Client: The target is an HPt domain-containing protein from Pseudoalteromonas: MNTQPDELKTLNRSTIIDLVGDEPDKIKKFHSEFLAQAASVLKTIVKSFNINDFGELKSQAHFLKTSARAVGAERSAYFLETIEHYSLAKNKAAIKQVIIKLNSEFIAIKKELTNGE

The starting nanobody is: QVQLVESGGGLVQAGGSLRLSCAASGSTSGLLAMGWYRQAPGKQRELVAAIPTNGLILYGDFVKGRFTISRGNAKNTVYLQMNSLSVEDTAVYYCAAQVETPSGRIKMYWGQGTQVTVSS

A model of the two together, with the target as the first chain:
């Protein structure tokens, strides 16, 4: 995909509505559960990064990417896919930069959940 | 293109159990989630359970612990174990798959449905 991250949504509501219906409480719960999973996986990603376990790094990024796409977290999925690509290339400096952006994106999701409804 | 085949519906007495099965076939390389939905006469279709490929599970509020969605050993198969059934659970139950296409679009594919009828 040659999509630029600025054009991607932090949360695409139509994706989650297709999955769970236009039910605000259920949507917020599903997104909140994604954030809890994301926090846990991010810790594993950072640990794998610190010990140069690029295989585990790629595997964890791929796992969370699938969740991100299912709930409409498009920009998160983009950064996770980027981490997969740089892990294959063993480009540690690039991975570090994308991990920082990914963490900022999880903060942006949390803000949308508390502000939007 | 994804095809979904449900099975396991039928007539059951209140308090009883049923197990629904669904298999997805076709262009499933982009599969993100599978789920069960139901529609009773005169009502809108509603979520029963959704299971993304990573196991993050969500249930409809009416389930109240009575139903369990699970993945089969076979790829792209899901089950719905339905316990403590009541007449309120009578509906057509649909299997669905959420799939990312090669173009990056996310689409929902639906089965034809299987009737569940709970008699008192």

How does it sit?

Consultant: Every structure and binding effect here is computed rather than measured, and numbering is sequential along each chain. The nanobody lies against the target's helices. In CDR1, Leu32 touches target Arg69 and Ala70. In CDR2, Pro52 and Leu58 meet target Phe30, Asn54 meets target Phe63, and Leu56 meets target Glu33. Framework Tyr37 rests on target Leu19 and hydrogen-bonds to its backbone, while Leu47 touches target Val20.

In CDR3, Gln98 touches target Leu19 and hydrogen-bonds to the backbone of target Ala70. Glu100 forms a salt bridge with target Arg69, Ile106 meets target Thr15, and Met108 covers target Asp18 and Leu19.

Client: How is binding affected by the swaps N54W/Q98I?

Consultant: Very negatively, by prediction. This candidate has no reliable pose. Isoleucine cannot make Gln98's side-chain hydrogen bond, and tryptophan adds bulk near target Phe63, but either could be responsible.

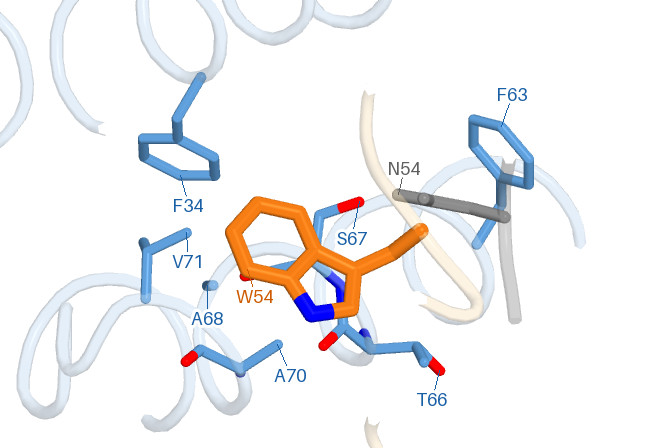
N54W overlaid on the starting pose near target Phe63, Thr66 and Ser67, with the old side chain gray, the new one orange and target residues blue. Dashes in these pictures mark polar contacts in a single prediction; the text follows the consensus of the predictions, so the two can differ.

Client: After L58F/I106V, how well does it bind?

Consultant: Better than before, the predictions say, so this becomes the reference, the design we build on. Phe58 keeps target Phe30 and adds target Glu33, while Val106 still meets target Thr15. The ring's broader reach may help, though neither swap is isolated.

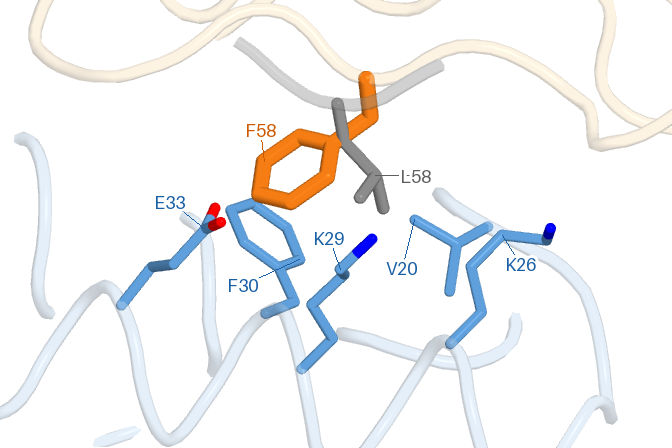
L58F beside target Phe30 and Glu33.

Client: Does N54Q/F58M/E100D strengthen its hold?

Consultant: Yes, predicted binding strengthens, and all three swaps enter the reference. Gln54 gives up Asn54's hydrogen bond to the backbone of target Phe63 but touches both that residue and target Thr66. Met58 trades target Glu33 for target Lys26 and Lys29, keeping Phe30. Asp100 retains the salt bridge to target Arg69, which binder Val106 now also touches. The credit can't be divided.

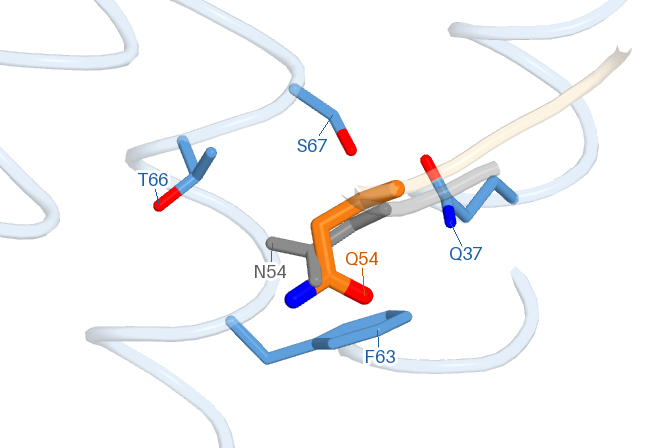
N54Q beside target Phe63 and Thr66.

Client: If we swap in V106E/M108K, does it hold on any differently?

Consultant: Yes, it is predicted to lose much of its hold, and no dependable pose emerges. Both swaps put charges where nonpolar side chains meet target Thr15, Asp18, Leu19 and Arg69, and partly burying those charges may be costly.

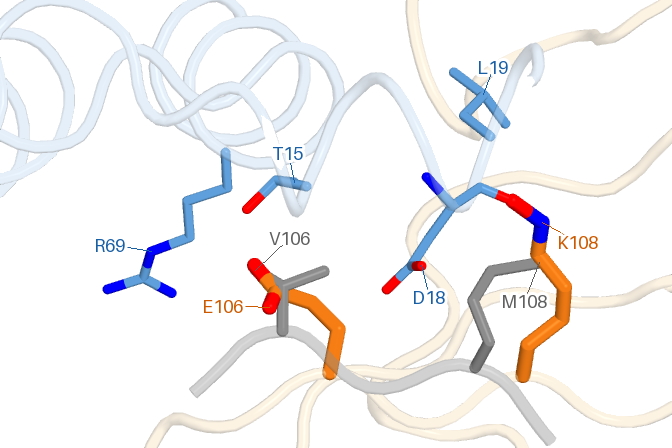
V106E/M108K near target Thr15, Asp18, Leu19 and Arg69.

Client: How is binding affected by D100N?

Consultant: Negatively, in the model. Asn100 still touches target Arg69, but the salt bridge goes, as does binder Val106's contact with that arginine. Asparagine probably surrenders the charge attraction without offering extra surface in return.

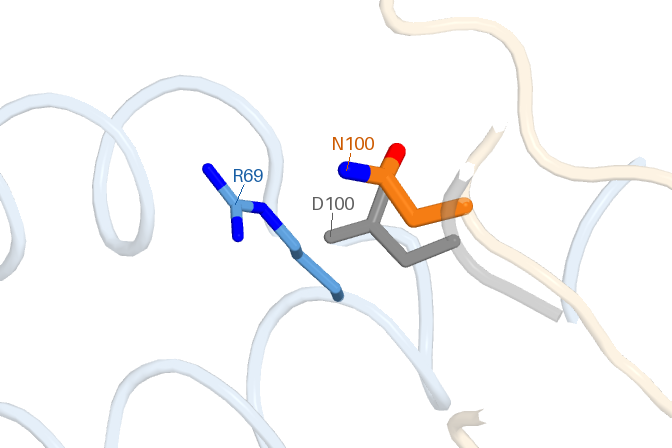
D100N beside target Arg69.

Client: After A50K/D100Y, how well does it bind?

Consultant: Probably far less well, with no trustworthy pose predicted. Ala50 only grazes target Leu19, so lysine could push a long, charged chain against a hydrophobic spot. Tyrosine also removes the salt bridge, and the effects can't be separated.

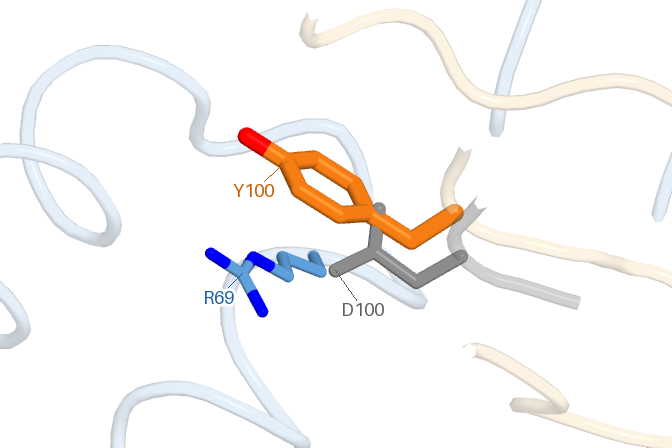
D100Y beside target Arg69.

Client: Does L32H strengthen its grip?

Consultant: No, predicted binding gets much weaker. Leu32 nestles against target Thr66, Arg69 and Ala70, whereas this candidate can't be placed with confidence. A flat, more polar ring presumably fits that patch poorly.

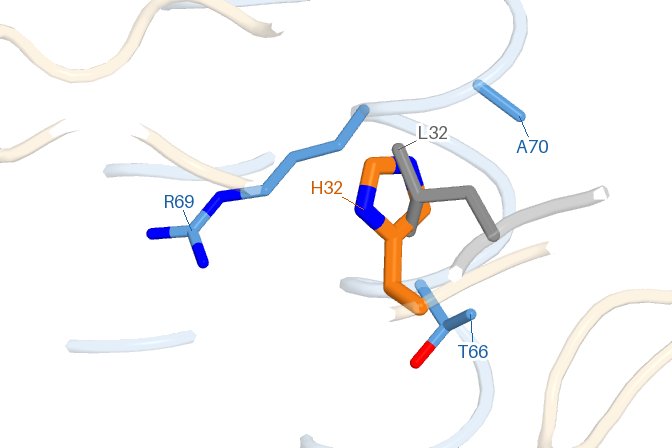
L32H among target Thr66, Arg69 and Ala70.

Client: With L32Q/D100Y, does it hold on any differently?

Consultant: Yes, its computed hold drops sharply, and its placement is uncertain. It gives up both the leucine and the salt bridge at target Arg69. Tyrosine again comes with another swap, so its own effect is unknown.

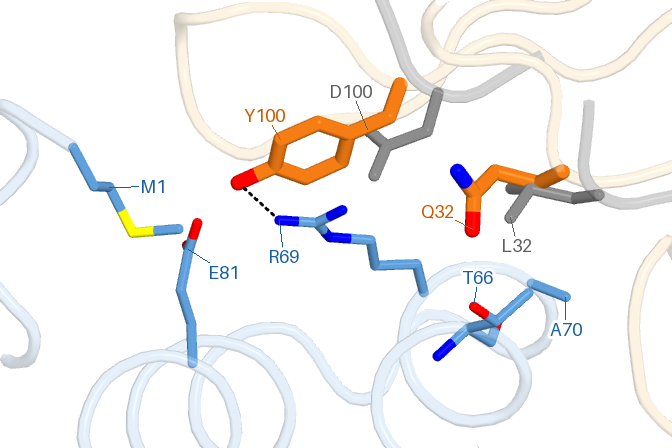
L32Q/D100Y near target Thr66, Arg69 and Ala70.

Client: How does D100E/V106K/M108F affect binding?

Consultant: Very negatively, in a prediction that settles on no clear pose. Glu100 pairs with target Arg69 in the starting design, so I suspect Lys106 near that same positive charge, or the rigid Phe108 against target Asp18 and Leu19.

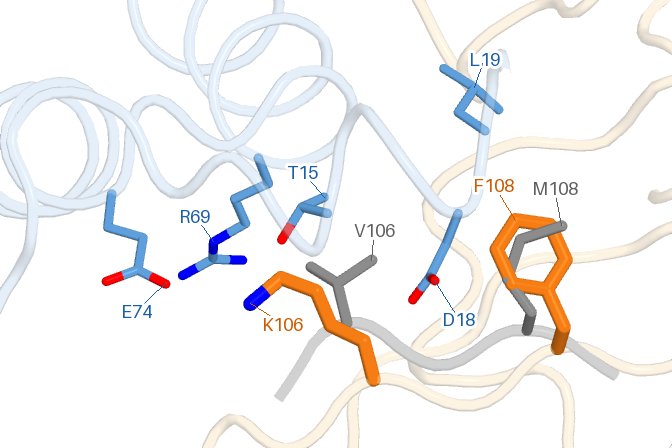
V106K/M108F near target Thr15, Asp18, Leu19 and Arg69.

Client: After Q98R, how well does it bind?

Consultant: It is expected to bind far less well, with no reliable pose. Gln98 fits between target Leu19 and Ala70, hydrogen-bonding to the latter's backbone. Arginine is plausibly too long for that space, and its charge hard to bury.

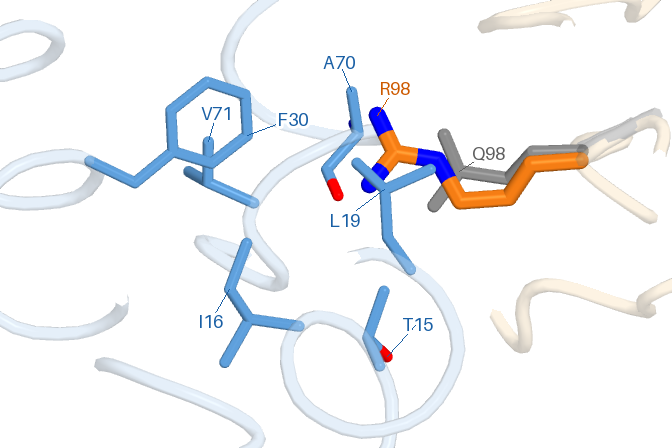
Q98R overlaid on the reference pose near target Leu19 and Ala70.

Client: Does L56N/M108Y strengthen its hold?

Consultant: No, modelled binding gets much weaker, and the new contacts can't be read. Asparagine offers less nonpolar surface to target Glu33, while tyrosine puts a bulky ring by target Asp18 and Leu19. Either might disturb the fit.

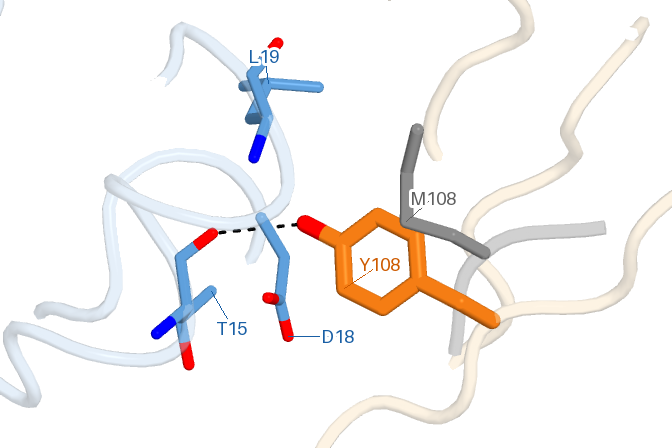
M108Y beside target Thr15, Asp18 and Leu19.

Client: If we swap in D100F, does it hold on any differently?

Consultant: Yes, it is predicted to hold better, and it becomes the reference. Phe100 lies against target Arg69 without a salt bridge. Binder Val106 loses that arginine, while binder Ala50 gains target Leu19. An aromatic face can suit arginine through broad packing and cation–pi attraction, which may more than repay the lost charge.

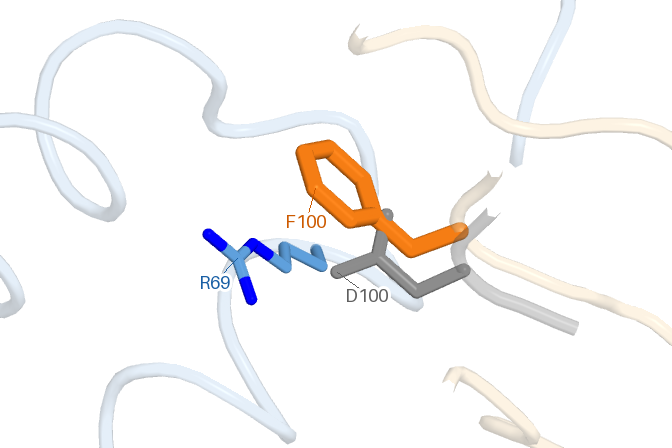
D100F beside target Arg69.

Client: How is binding affected by M108F?

Consultant: Negatively, by prediction. Phe108 still meets target Asp18 and Leu19, but binder Ala50 and Gln98 both lose that leucine. Flexible methionine seems to let its neighbours settle closer than a ring does.

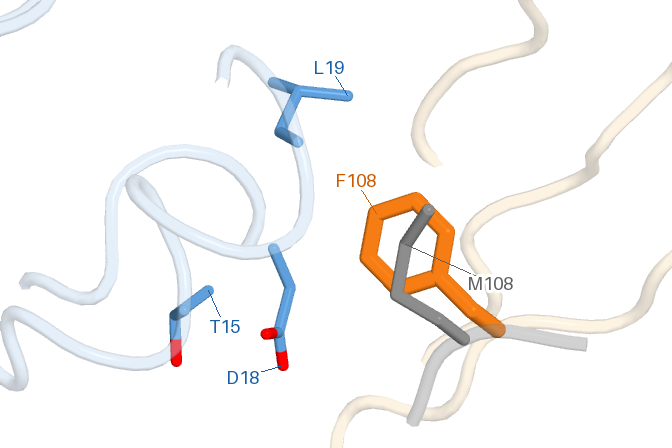
M108F beside target Thr15, Asp18 and Leu19.

Client: After Y59M/F100N, how well does it bind?

Consultant: Less well, according to the model. Position 59 only skims the target either way, and Asn100 offers target Arg69 no ring. Binder Met58 gains target Leu19, but binder Ala50, Pro52 and Leu56 lose target Leu19, Phe30 and Lys29, respectively. Removing the ring is a plausible cause, though it isn't isolated.

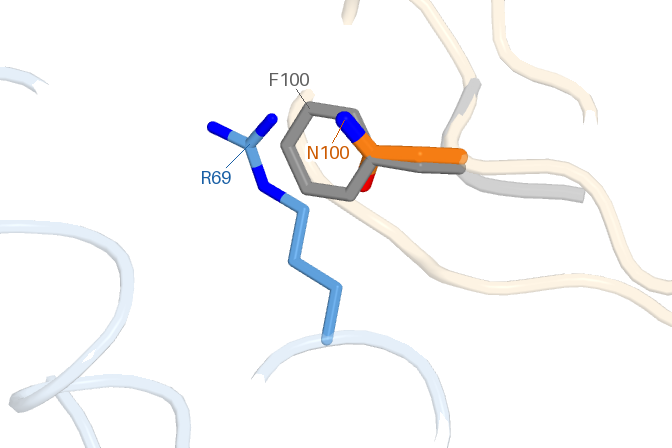
F100N beside target Arg69.

Client: Does M58E strengthen its grip?

Consultant: No, predicted binding gets much weaker, leaving no convincing pose. Met58 lies against target Lys29 and Phe30. Although the lysine might attract glutamate, this spot appears to need nonpolar packing, which leucine, phenylalanine and methionine all supply.

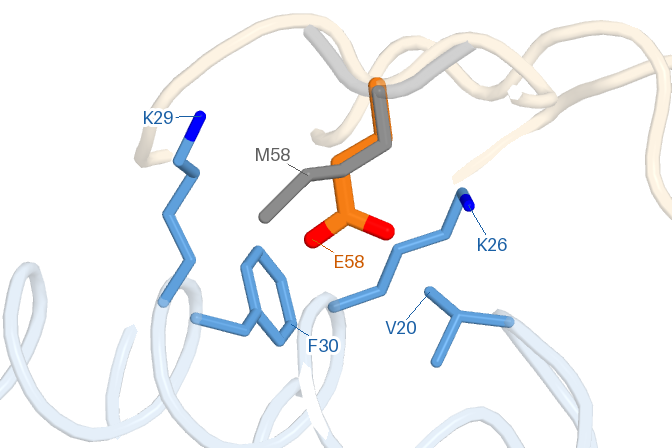
M58E overlaid on the reference pose near target Lys26, Lys29 and Phe30.

Client: With Q54N/M58L/F100R, does it hold on any differently?

Consultant: Yes, it loses much of its computed hold. Asn54 drops target Thr66, Leu58 drops target Lys29, and Arg100 puts a positive charge beside target Arg69. Binder Ala50 and Leu56 lose contacts too. Repulsion and reduced packing may both contribute.

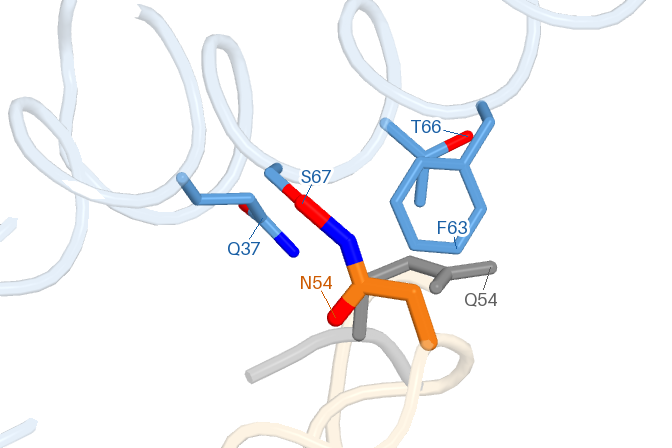
Q54N beside target Phe63 and Thr66.

Client: How is binding affected by G55Q?

Consultant: It isn't, really, in the prediction, so the reference stays. Gly55 only brushes target Gln37, whereas Gln55 reaches target Phe63. Binder Pro52, Thr53 and Leu56 gain contacts, but binder Gln54, Leu56 and Gln98 lose target Phe63, Lys29 and Leu19, respectively. The changes appear to cancel.

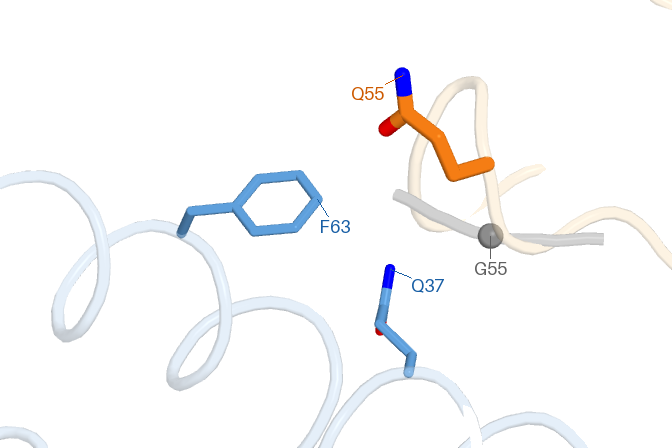
G55Q near target Gln37 and Phe63.

Client: After L32V/S103I, how well does it bind?

Consultant: Far less well, the model suggests. Val32 keeps target Arg69 and Ala70 but misses Thr66. Ser103 scarcely reaches target Met1, and Ile103 finds no stable partner. Despite some new contacts elsewhere, binder Gln98 leaves target Ala70, and binder Met108 leaves target Leu19.

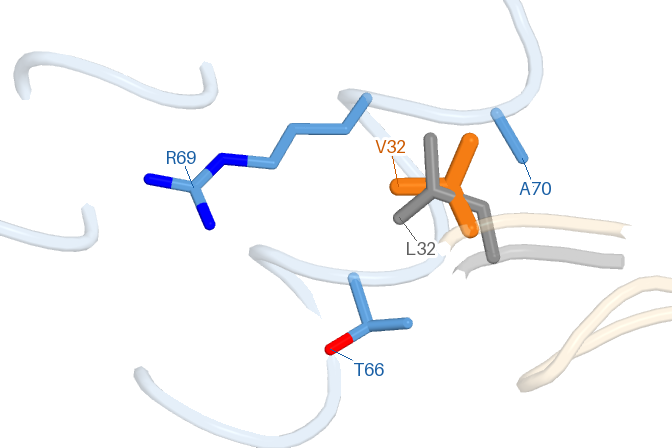
L32V among target Thr66, Arg69 and Ala70.

Client: Does L32V alone strengthen its hold?

Consultant: No, predicted binding gets much weaker even without S103I. Val32 again misses target Thr66, binder Gln98 moves its hydrogen bond from target Ala70 to Thr15, and binder Met108 loses target Leu19. New contacts from binder Thr53 and Ser103 don't compensate. Leucine's extra reach probably helps keep CDR3 seated.

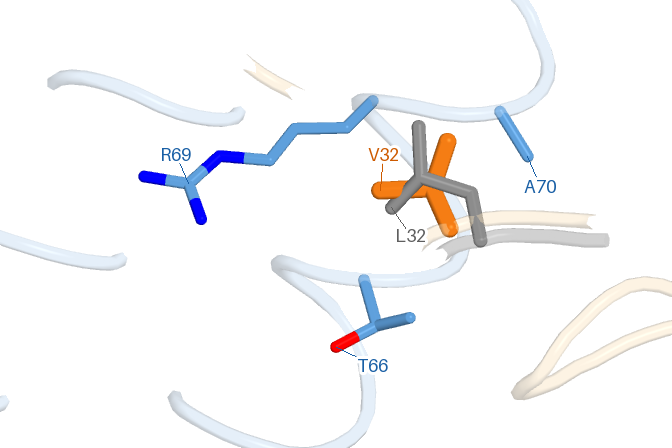
L32V beside target Thr66, Arg69 and Ala70.

Client: Which design comes out best overall?

Consultant: The one carrying N54Q/L58M/E100F/I106V relative to the start: QVQLVESGGGLVQAGGSLRLSCAASGSTSGLLAMGWYRQAPGKQRELVAAIPTQGLIMYGDFVKGRFTISRGNAKNTVYLQMNSLSVEDTAVYYCAAQVFTPSGRVKMYWGQGTQVTVSS

It is predicted to bind far better than the starting design, with a confidently modelled interface. Its framework Asp61 also forms a salt bridge with target Lys26, though it sits near the like-charged target Glu23.

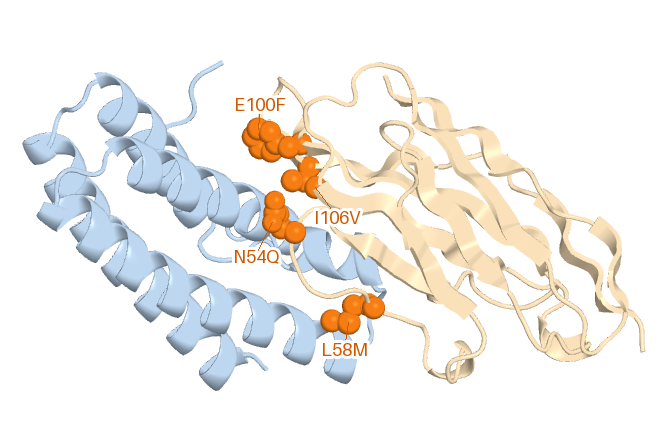
The final complex, with the target pale blue, the binder pale orange and side chains that differ from the start as orange spheres.

Client: So what does this target want from a binder?

Consultant: The predictions favor close, largely nonpolar packing. Around target Thr66, Arg69 and Ala70, they favor binder Leu32 for its reach, Gln98 for its hydrogen bond, and Phe100 against the arginine. At binder position 100, phenylalanine beats aspartate, which beats asparagine.

Target Leu19 is enclosed by binder Ala33, Tyr37, Ala50, Gln98 and a flexible Met108. Target Phe30 takes binder Pro52 and a nonpolar residue at 58. Binder Gln54 and Val106 fit at target Phe63 and Thr15, though neither has a separately established benefit.

The predictions argue against valine or histidine at binder position 32, glutamate at 58, arginine at 98 and a ring at 108. Less certainly, since the evidence comes from combined swaps, they also discourage charges at 50, 106 and 108, and a positive charge facing target Arg69.